How does a protein grip a surface that is largely charged? This site on the Escherichia coli toxin YhaV combines an acidic helix, a neighboring patch of strands and both ends of the chain. Water suits many of these side chains well, so a binder has to offer good partners in exchange.

The target sequence is: MDFPQRVNGWALYAHPCFQETYDALVAEVEALKGKDPENYQRKAATKLLAVVHKVIEEHITVNPSSPAFRHGKSLGSGKNKDWSRVKFGAGRYRLFFRYSEKEKVIILGWMNDENTLRTYGKKTDAYTVFSKMLKRGHPPADWESLTQETEESH

The starting binder, a 125-residue nanobody, is: EVQLVESGGGVVQPGGSLRLSCAASGFTLSRRRMYWYRQAAGIERELIASIGRRGSIVYVDSVKGRFTISRDNSENTMYLQMNSLRAEDTGLYYCAKRQSRSLEESERNGNRFYWGQGTLVTVSS

The two are predicted to dock like this:
């Protein structure tokens, strides 16, 4: 899917931190399709991409304010509490996003990938990784900076 | 204005090497995923390799171990080192990036790539 795009009445944007992981996954699927166009759909990366699209199109953009997307205190305190997340892939993956009901905007911030899972197994916590990213400002934790940085990338 | 200029193509014997360059202007190359595509005569452009913002690299199987993608951030330039060239590597080689567009432009025209003009690689004995 392409960004930006309108989905279910929401203006859907991808921050560079999300865009990088997403594009890497797309490139992997394209390589698998080139290798085996008849069977690439059975491969794990292709199935993961399909789930990412389903999560966006059928869950996030349908009701981004759902309590199911709240992370509690997993990202710590302050402005990080305003981030939402979706768990998927048997709980192995998280997609972090923010939204504005007033503006009808959703910004996809980041998701963990196979490198996160592969390097340290399941002990590397996506919340720990994303908390460190927010501390460094990539993506920015505040809505205004996040929006500006995302618009500049598009 | 976004511009991509490929260079370094030429005629080479099988087993030979070439190094392609993609000079970028109008954006910071290292902040985007960049792509190499190639096009043989009468065939659609095909992905060969990509390099992402964090340095993650994807190669298609047909070039794995023979081609190396890299970049020089100080020169805003991406490279493709091609070794052990084969006749089937003959084609027009493009660097590319996804277009950044407003929501209105995306709704009208969809998302597209910026492409360079291409550089020709001919592998023949």
């Amino acid at each position: 899917m392409d960004f930006p795009q309108r989905v279910n009445g929401w203006a859907l944007y991808a921050h560079p931190c999300f865009q990088e992981t997403y594009d890497a996954l797309v490139a992997e699927v394209e390589a698998l399709k080139g290798k085996d166009p008849e069977n690439y759909q059975r491969k794990a990366a292709t199935k993961l991409l399909a789930v990412v699209h389903k999560v966006i199109e059928e869950h996030i953009t349908v009701n981004p304010s759902s309590p199911a997307f709240r992370h509690g205190k997993s990202l710590g305190s302050g402005k990080n509490k305003d981030w939402s997340r979706v768990k998927f892939g048997a709980g192995r993956y998280r997609l972090f996003f923010r939204y504005s009901e007033k503006e009808k905007v959703i910004i996809l911030g980041w998701m963990n990938d196979e490198n996160t899972l592969r390097t340290y197994g399941k002990k590397t916590d996506a919340y720990t990784v994303f908390s460190k990213m927010l501390k460094r400002g990539h993506p920015p934790a505040d809505w205004e900076s996040l929006t500006q940085e995302t618009e500049e990338s598009h | 204005e976004v511009q991509l200029v490929e260079s370094g193509g030429g005629v080479v014997q099988p087993g030979g090497s070439l190094r392609l360059s993609c000079a970028a202007s109008g954006f910071t190359l290292s902040r985007r995923r960049m792509y190499w595509y190639r096009q043989a005569a009468g065939i659609e452009r095909e992905l060969i390799a990509s390099i992402g913002r964090r340095g993650s690299i994807v190669y298609v199987d047909s070039v794995k171990g023979r081609f190396t993608i890299s970049r020089d951030n100080s020169e805003n330039t991406m490279y493709l080192q091609m070794n052990s060239l084969r006749a089937e590597d003959t084609g027009l080689y493009y660097c590319a990036k996804r277009q950044s567009r407003s929501l209105e432009e995306s709704e009208r025209n969809g998302n597209r790539f910026y492409w360079g003009q291409g550089t020709l690689v001919t592998v023949s004995s």

All structures and binding changes here are computational predictions, not observations. Each design is compared with the baseline, the best so far. Numbering runs sequentially along each chain, and residues belong to the nanobody unless marked as the target's.

## Design 1: along CDR3

Is R101Q/S102L/E107D harmful or helpful? Harmful, by prediction. E107 forms a salt bridge with target R6, while the other two positions only graze the surface. The shorter aspartate may not reach, but the new pose is too uncertain to tell.

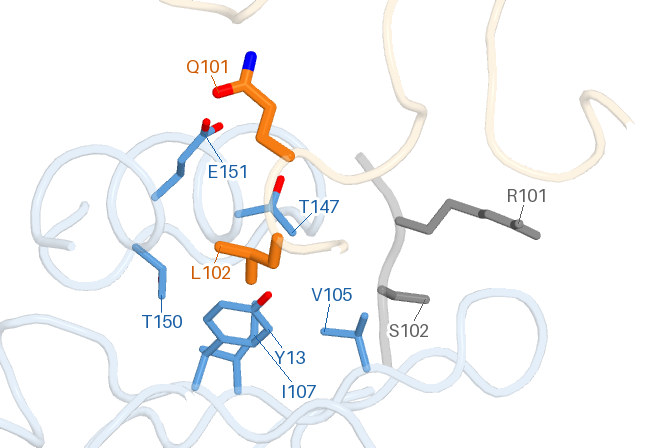
S102L and R101Q near target Y13, T150 and E151, with the old binder overlaid on the new pose (old side chains gray, new orange, target blue). The close-ups each come from a single predicted structure, whose polar contacts are dashed; the description keeps to bonds found in a majority of the models.

## Design 2: two smaller side chains

Does R33T/N111S weaken the interaction? No, predicted binding is essentially unaffected. In the baseline, R33 pairs with target E20 and N111 rests on target D2. Threonine cannot keep that salt bridge, and without a reliable pose the tolerance is unexplained.

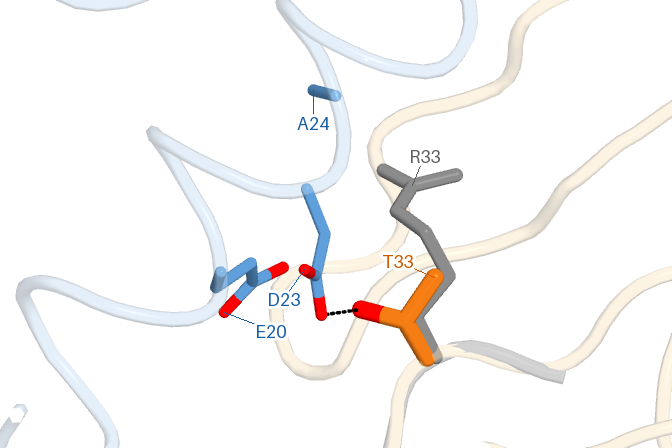
R33T beside target E20, D23 and A24.

## Design 3: three neighbors in CDR2

Would G52N/R53H/R54T hurt how the binder sticks? Yes, it is predicted to hurt. All three sit by target E20, which R53 hydrogen bonds through its backbone. Adding a side chain at G52 may crowd the loop, though the resulting geometry is unclear.

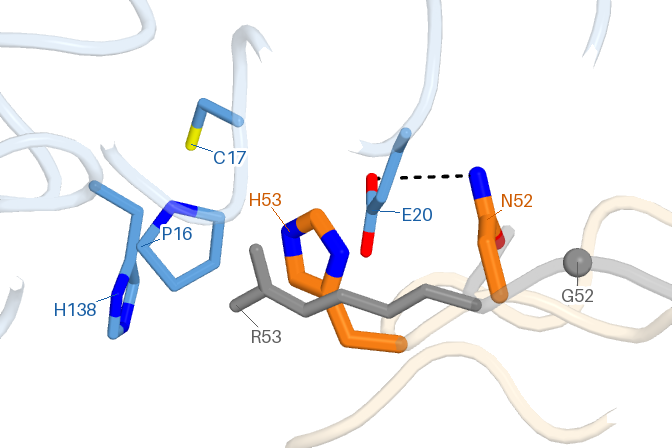
R53H and G52N with target P16, C17, E20 and H138.

## Design 4: one change per loop

How does R32Y/R54D/N111S compare with the baseline? Binding is expected to suffer. R32 and R54 make only glancing contact, and N111 lies against target D2. No dependable pose emerges, but an aspartate at 54 could repel nearby target E20.

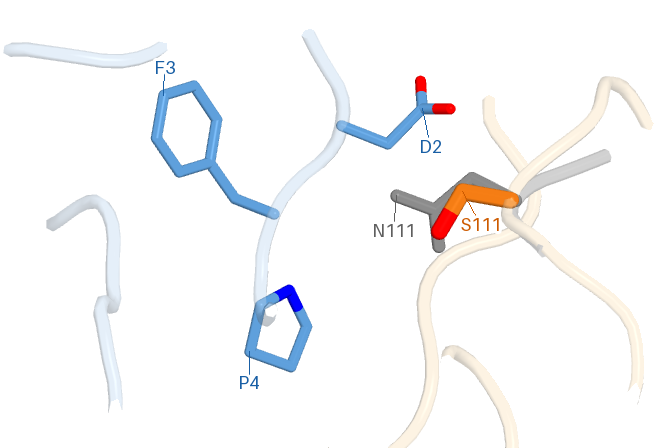
N111S near target D2, F3 and P4.

## Design 5: lysine and proline

Does R98K/S100P help or harm? Neither, the model suggests. R98 bridges to target D2 and D23, and S100 hydrogen bonds to the backbone of target S153. Lysine keeps the charge and proline lacks the hydroxyl, but their contacts are unresolved.

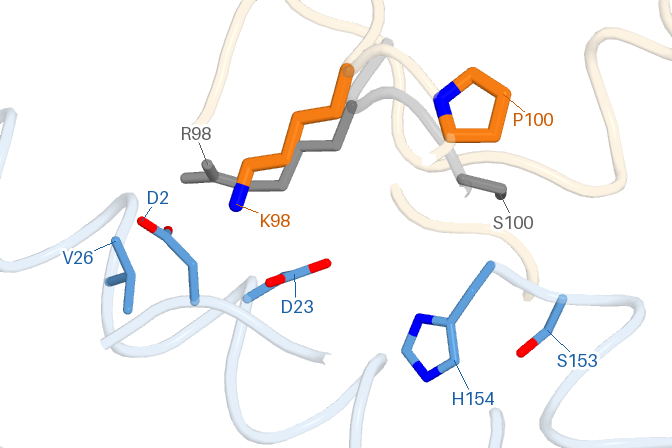
R98K and S100P with target D2, D23, S153 and H154.

## Design 6: across CDR2 and CDR3

Does R53K/S56I/S102F loosen the interaction? Yes, modelled binding weakens. Isoleucine cannot reproduce the hydrogen bond from S56 to target E20, and phenylalanine adds bulk near target P4. With no trustworthy pose, the cause stays open.

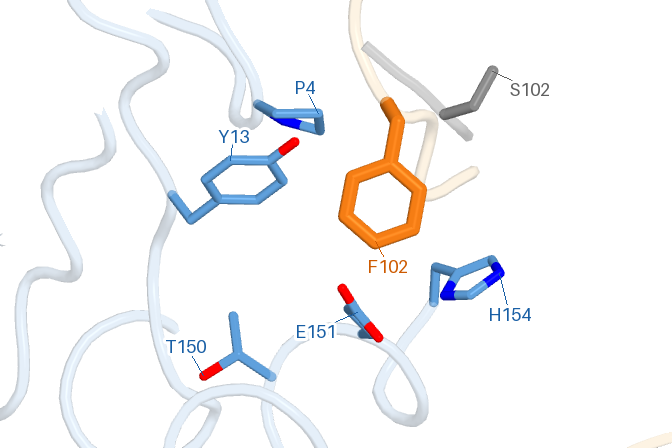
S102F among target P4, Y13 and H154.

## Design 7: lysine, arginine and threonine

Would R98K/S100R/S102T hurt binding? No, it is predicted to help greatly, and all three mutations enter the baseline. K98 keeps the salt bridge to target D23 but loses the one to target D2. R100 trades serine's hydrogen bond for packing along target S153 and H154, while T102 stays peripheral.

Elsewhere, framework Y37 and L47 settle onto target E30, and S56 loses its bond to target E20. R98K also appears in the neutral design 5, which hints that the choices at 100 and 102 matter.

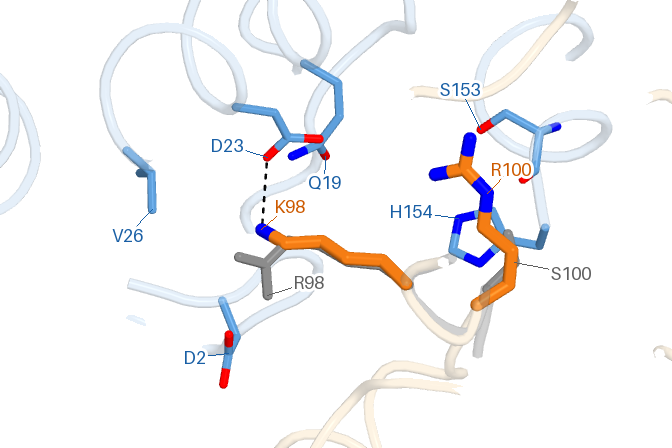
S100R and R98K with target D2, D23, S153 and H154.

## Design 8: three arginines

Where does R54W/R100L/R101K stand against this baseline? Computed binding is comparable, so the baseline stays. W54 leans on target E20, L100 keeps target H154 but leaves target S153, and K101 remains marginal. A positive charge at 100 seems dispensable.

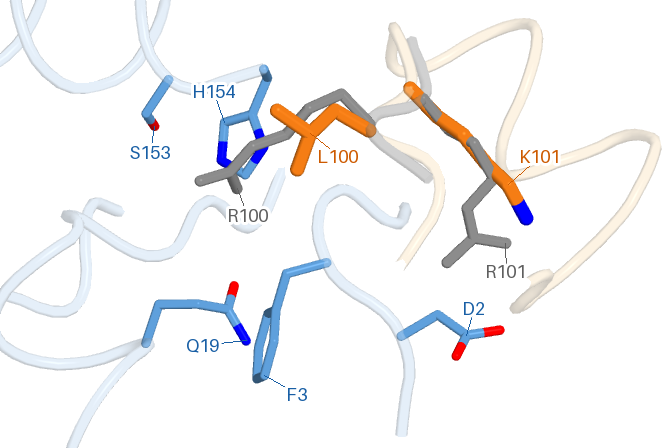
R100L and R101K near target F3, S153 and H154.

## Design 9: the edges of CDR1 and CDR2

Is R32Y/R54S harmful or helpful? Helpful, the prediction says, and both carry forward. Y32 gives up arginine's hydrogen bond to the backbone of target S153, and S54 only brushes target E20. S106 gains packing on target P4, but the contacts offer no clear explanation.

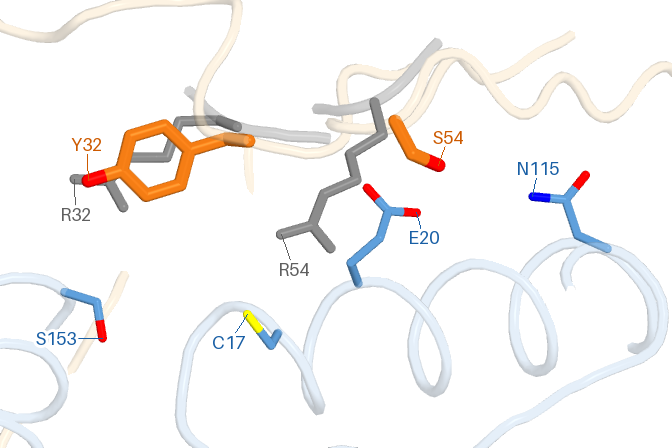
R54S and R32Y with target C17, E20 and S153.

## Design 10: leucine, threonine and serine

Does S54L/S56T/N111S weaken the interaction? Yes, in the model it does. Locally, L54 gains packing on target E20 and the other two keep their contacts. Farther off, K98 loses its salt bridge to target D23, and target K35 switches from binder D61 to E46, close to the like-charged R38. These indirect shifts may be the cost.

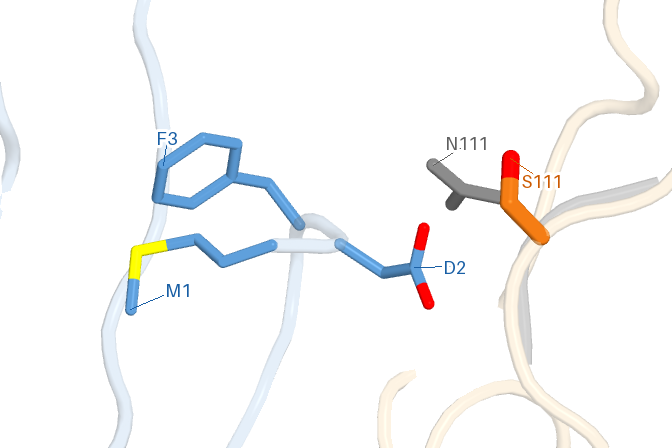
N111S beside target M1, D2 and F3.

## Design 11: three nonpolar substitutions

Would R53M/S106A/N111V hurt the binder's grip? Yes, the predicted loss is large. Alanine removes the hydroxyl that S106 offers to the backbone of target P4. That may contribute, but the partners of target E20 and D2 change too, and the binder cannot be placed reliably.

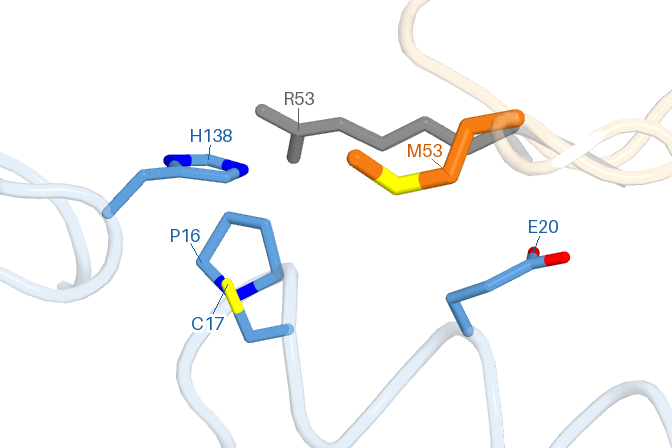
R53M near target P16, C17, E20 and H138.

## Design 12: the later part of CDR3

How does S106A/E107L/N111S fare? Expected binding falls far below the baseline. The pose is uncertain, but these side chains can make neither the hydrogen bond to target P4 nor the salt bridge to target R6. Losing both plausibly unmoors CDR3.

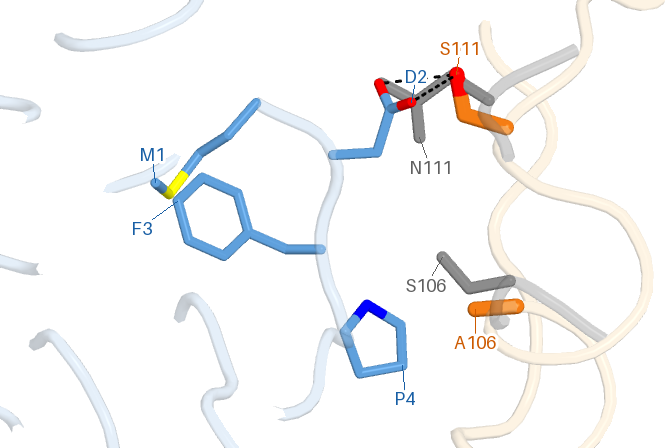
N111S and S106A with target D2, F3 and P4.

## Design 13: glutamate, tyrosine and threonine

Does Y32E/R53Y/R101T help or harm? It helps predicted binding greatly and becomes the baseline. Y53 keeps arginine's contacts with target E20, packs against target P16 and hydrogen bonds to that proline's backbone. E32 has no stable partner, and T101 skims the surface. A ring against proline is an appealing explanation, but its effect is not isolated.

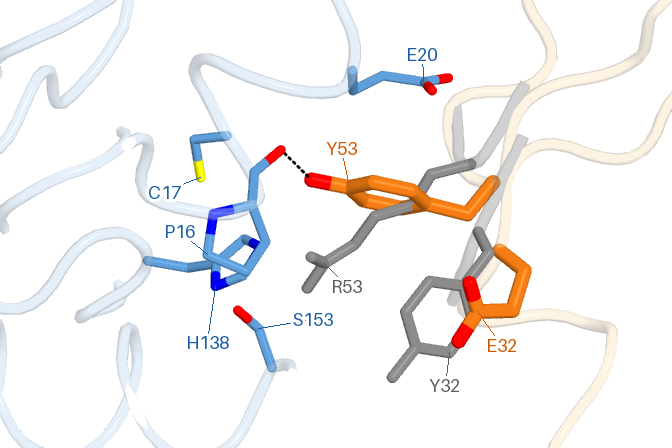
R53Y and Y32E with target P16, E20 and S153.

## Design 14: three larger side chains

Does G52Y/V58L/E107W weaken the interaction? Yes, severely, according to the model. Tryptophan cannot replace the charge pairing with target R6. Extra bulk may also crowd target E20 at position 52 and target A27 at 58, although no convincing pose confirms this.

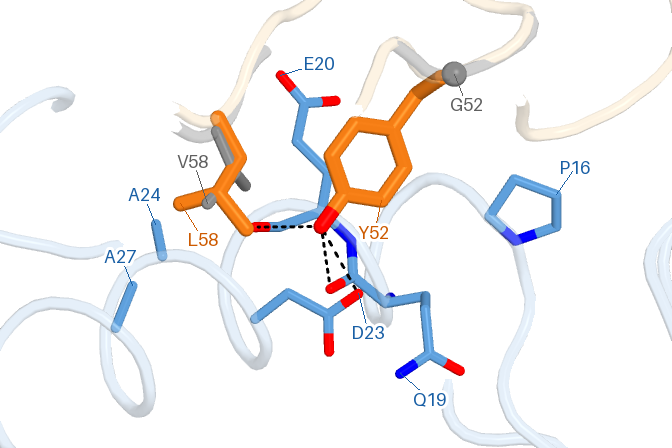
G52Y and V58L near target E20, A24 and A27, with the old binder overlaid on the new pose.

## Design 15: phenylalanine, isoleucine and serine

Would Y53F/R100I/N111S hurt binding? No real effect is predicted. F53 still packs on target P16 without the hydroxyl's hydrogen bond, suggesting that bond is optional. I100 retains contact with target H154, and S111 hydrogen bonds to target D2.

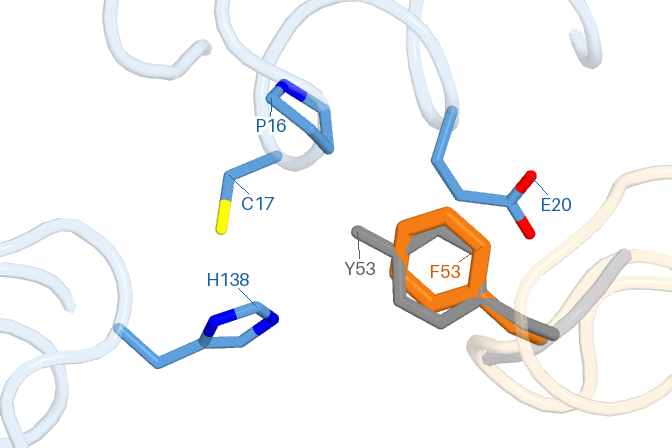
Y53F beside target P16, C17, E20 and H138.

## Design 16: alternating CDR3 positions

How does E107L/N109G/N111S compare with the baseline? Predicted binding is much weaker. N109 has no lasting target contact, and N111S appears in neutral designs. Suspicion therefore falls on losing the salt bridge to target R6, though glycine could also loosen the loop and the pose is unresolved.

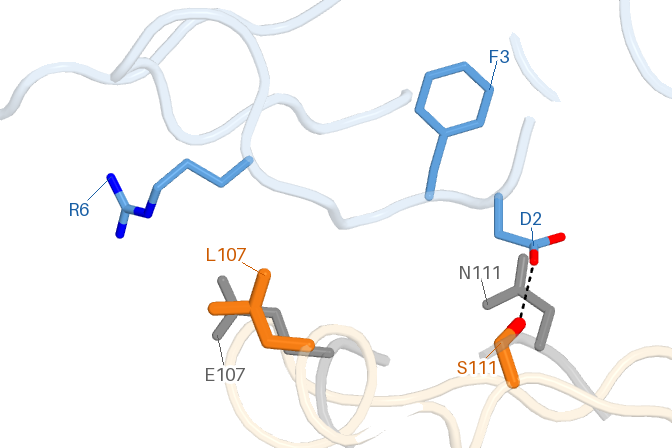
N111S and E107L with target D2, F3 and R6.

## Design 17: relocating tyrosines

Is Y53T/T102Y/N111Y harmful or helpful? Neither, by prediction. T53 keeps only the backbone bond to target E20, S54 loses its contacts there, and Y102 stays peripheral. Y111 may compensate by packing on target D2 and V26 and hydrogen bonding to target D23, as K98 gains a bridge to target D2.

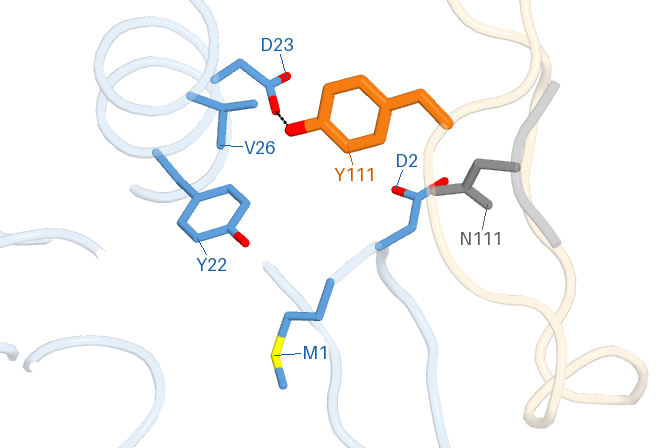
N111Y among target D2, D23 and V26, with the old binder overlaid on the new pose.

## Design 18: methionine, glutamine and phenylalanine

Does Y53M/T101Q/L103F weaken the interaction? Yes, computed binding declines. F103 extends leucine's packing to target R6, A11 and Y13, and Q101 stays marginal. However, M53 lets go of target P16 and S54 loses its hold on target E20, which may outweigh the added packing.

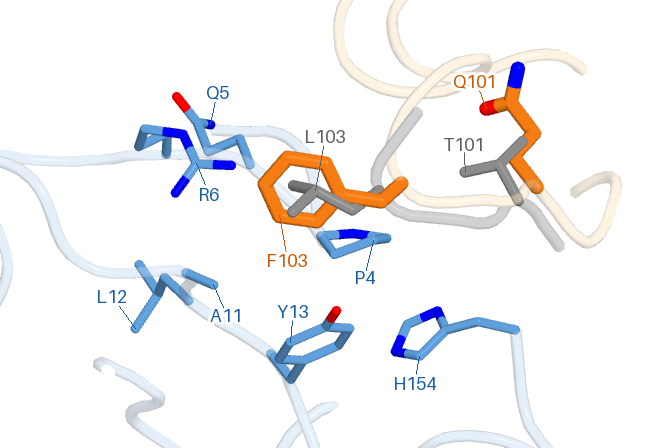
L103F and T101Q near target P4, R6, A11 and Y13.

## What this target wants

The best of the series is design 13, which carries R32E/R53Y/R54S/R98K/S100R/R101T/S102T. It has a confidently modelled interface and is predicted to bind far better than the start.

Its sequence is: EVQLVESGGGVVQPGGSLRLSCAASGFTLSRERMYWYRQAAGIERELIASIGYSGSIVYVDSVKGRFTISRDNSENTMYLQMNSLRAEDTGLYYCAKKQRTTLEESERNGNRFYWGQGTLVTVSS

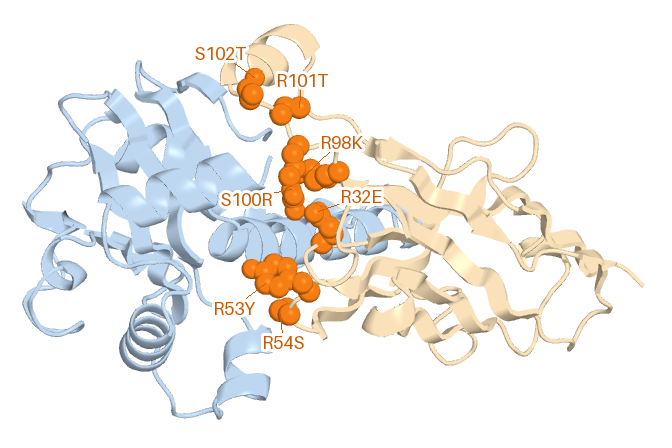
The final complex, with the target pale blue, the binder pale orange and side chains that differ from the start as orange spheres.

In CDR3, the predictions favor glutamate at 107 facing target R6 and serine at 106 bonding to the backbone of target P4, with L103 packed alongside. They also favor a positive residue at 98 for target D23, and arginine or a sizable aliphatic residue at 100 against target H154. Position 111 appears more permissive.

Along the helix, the favored arrangement has an aromatic ring at 53 on target P16, with S54 and R33 engaging target E20, although designs with threonine at 33 or 53 hold level. The framework extends the interface: Y37 and L47 meet target E30, V60 covers target A31, and D61 pairs with target K35.

The predictions argue against replacing E107 or S106, enlarging G52 or S56, and putting methionine at 53 or aspartate at 54, though each lesson is inferred from combined mutations. Even on this acidic site, the best design is less positive than the start, so well-placed charges seem to count for more than extra arginines.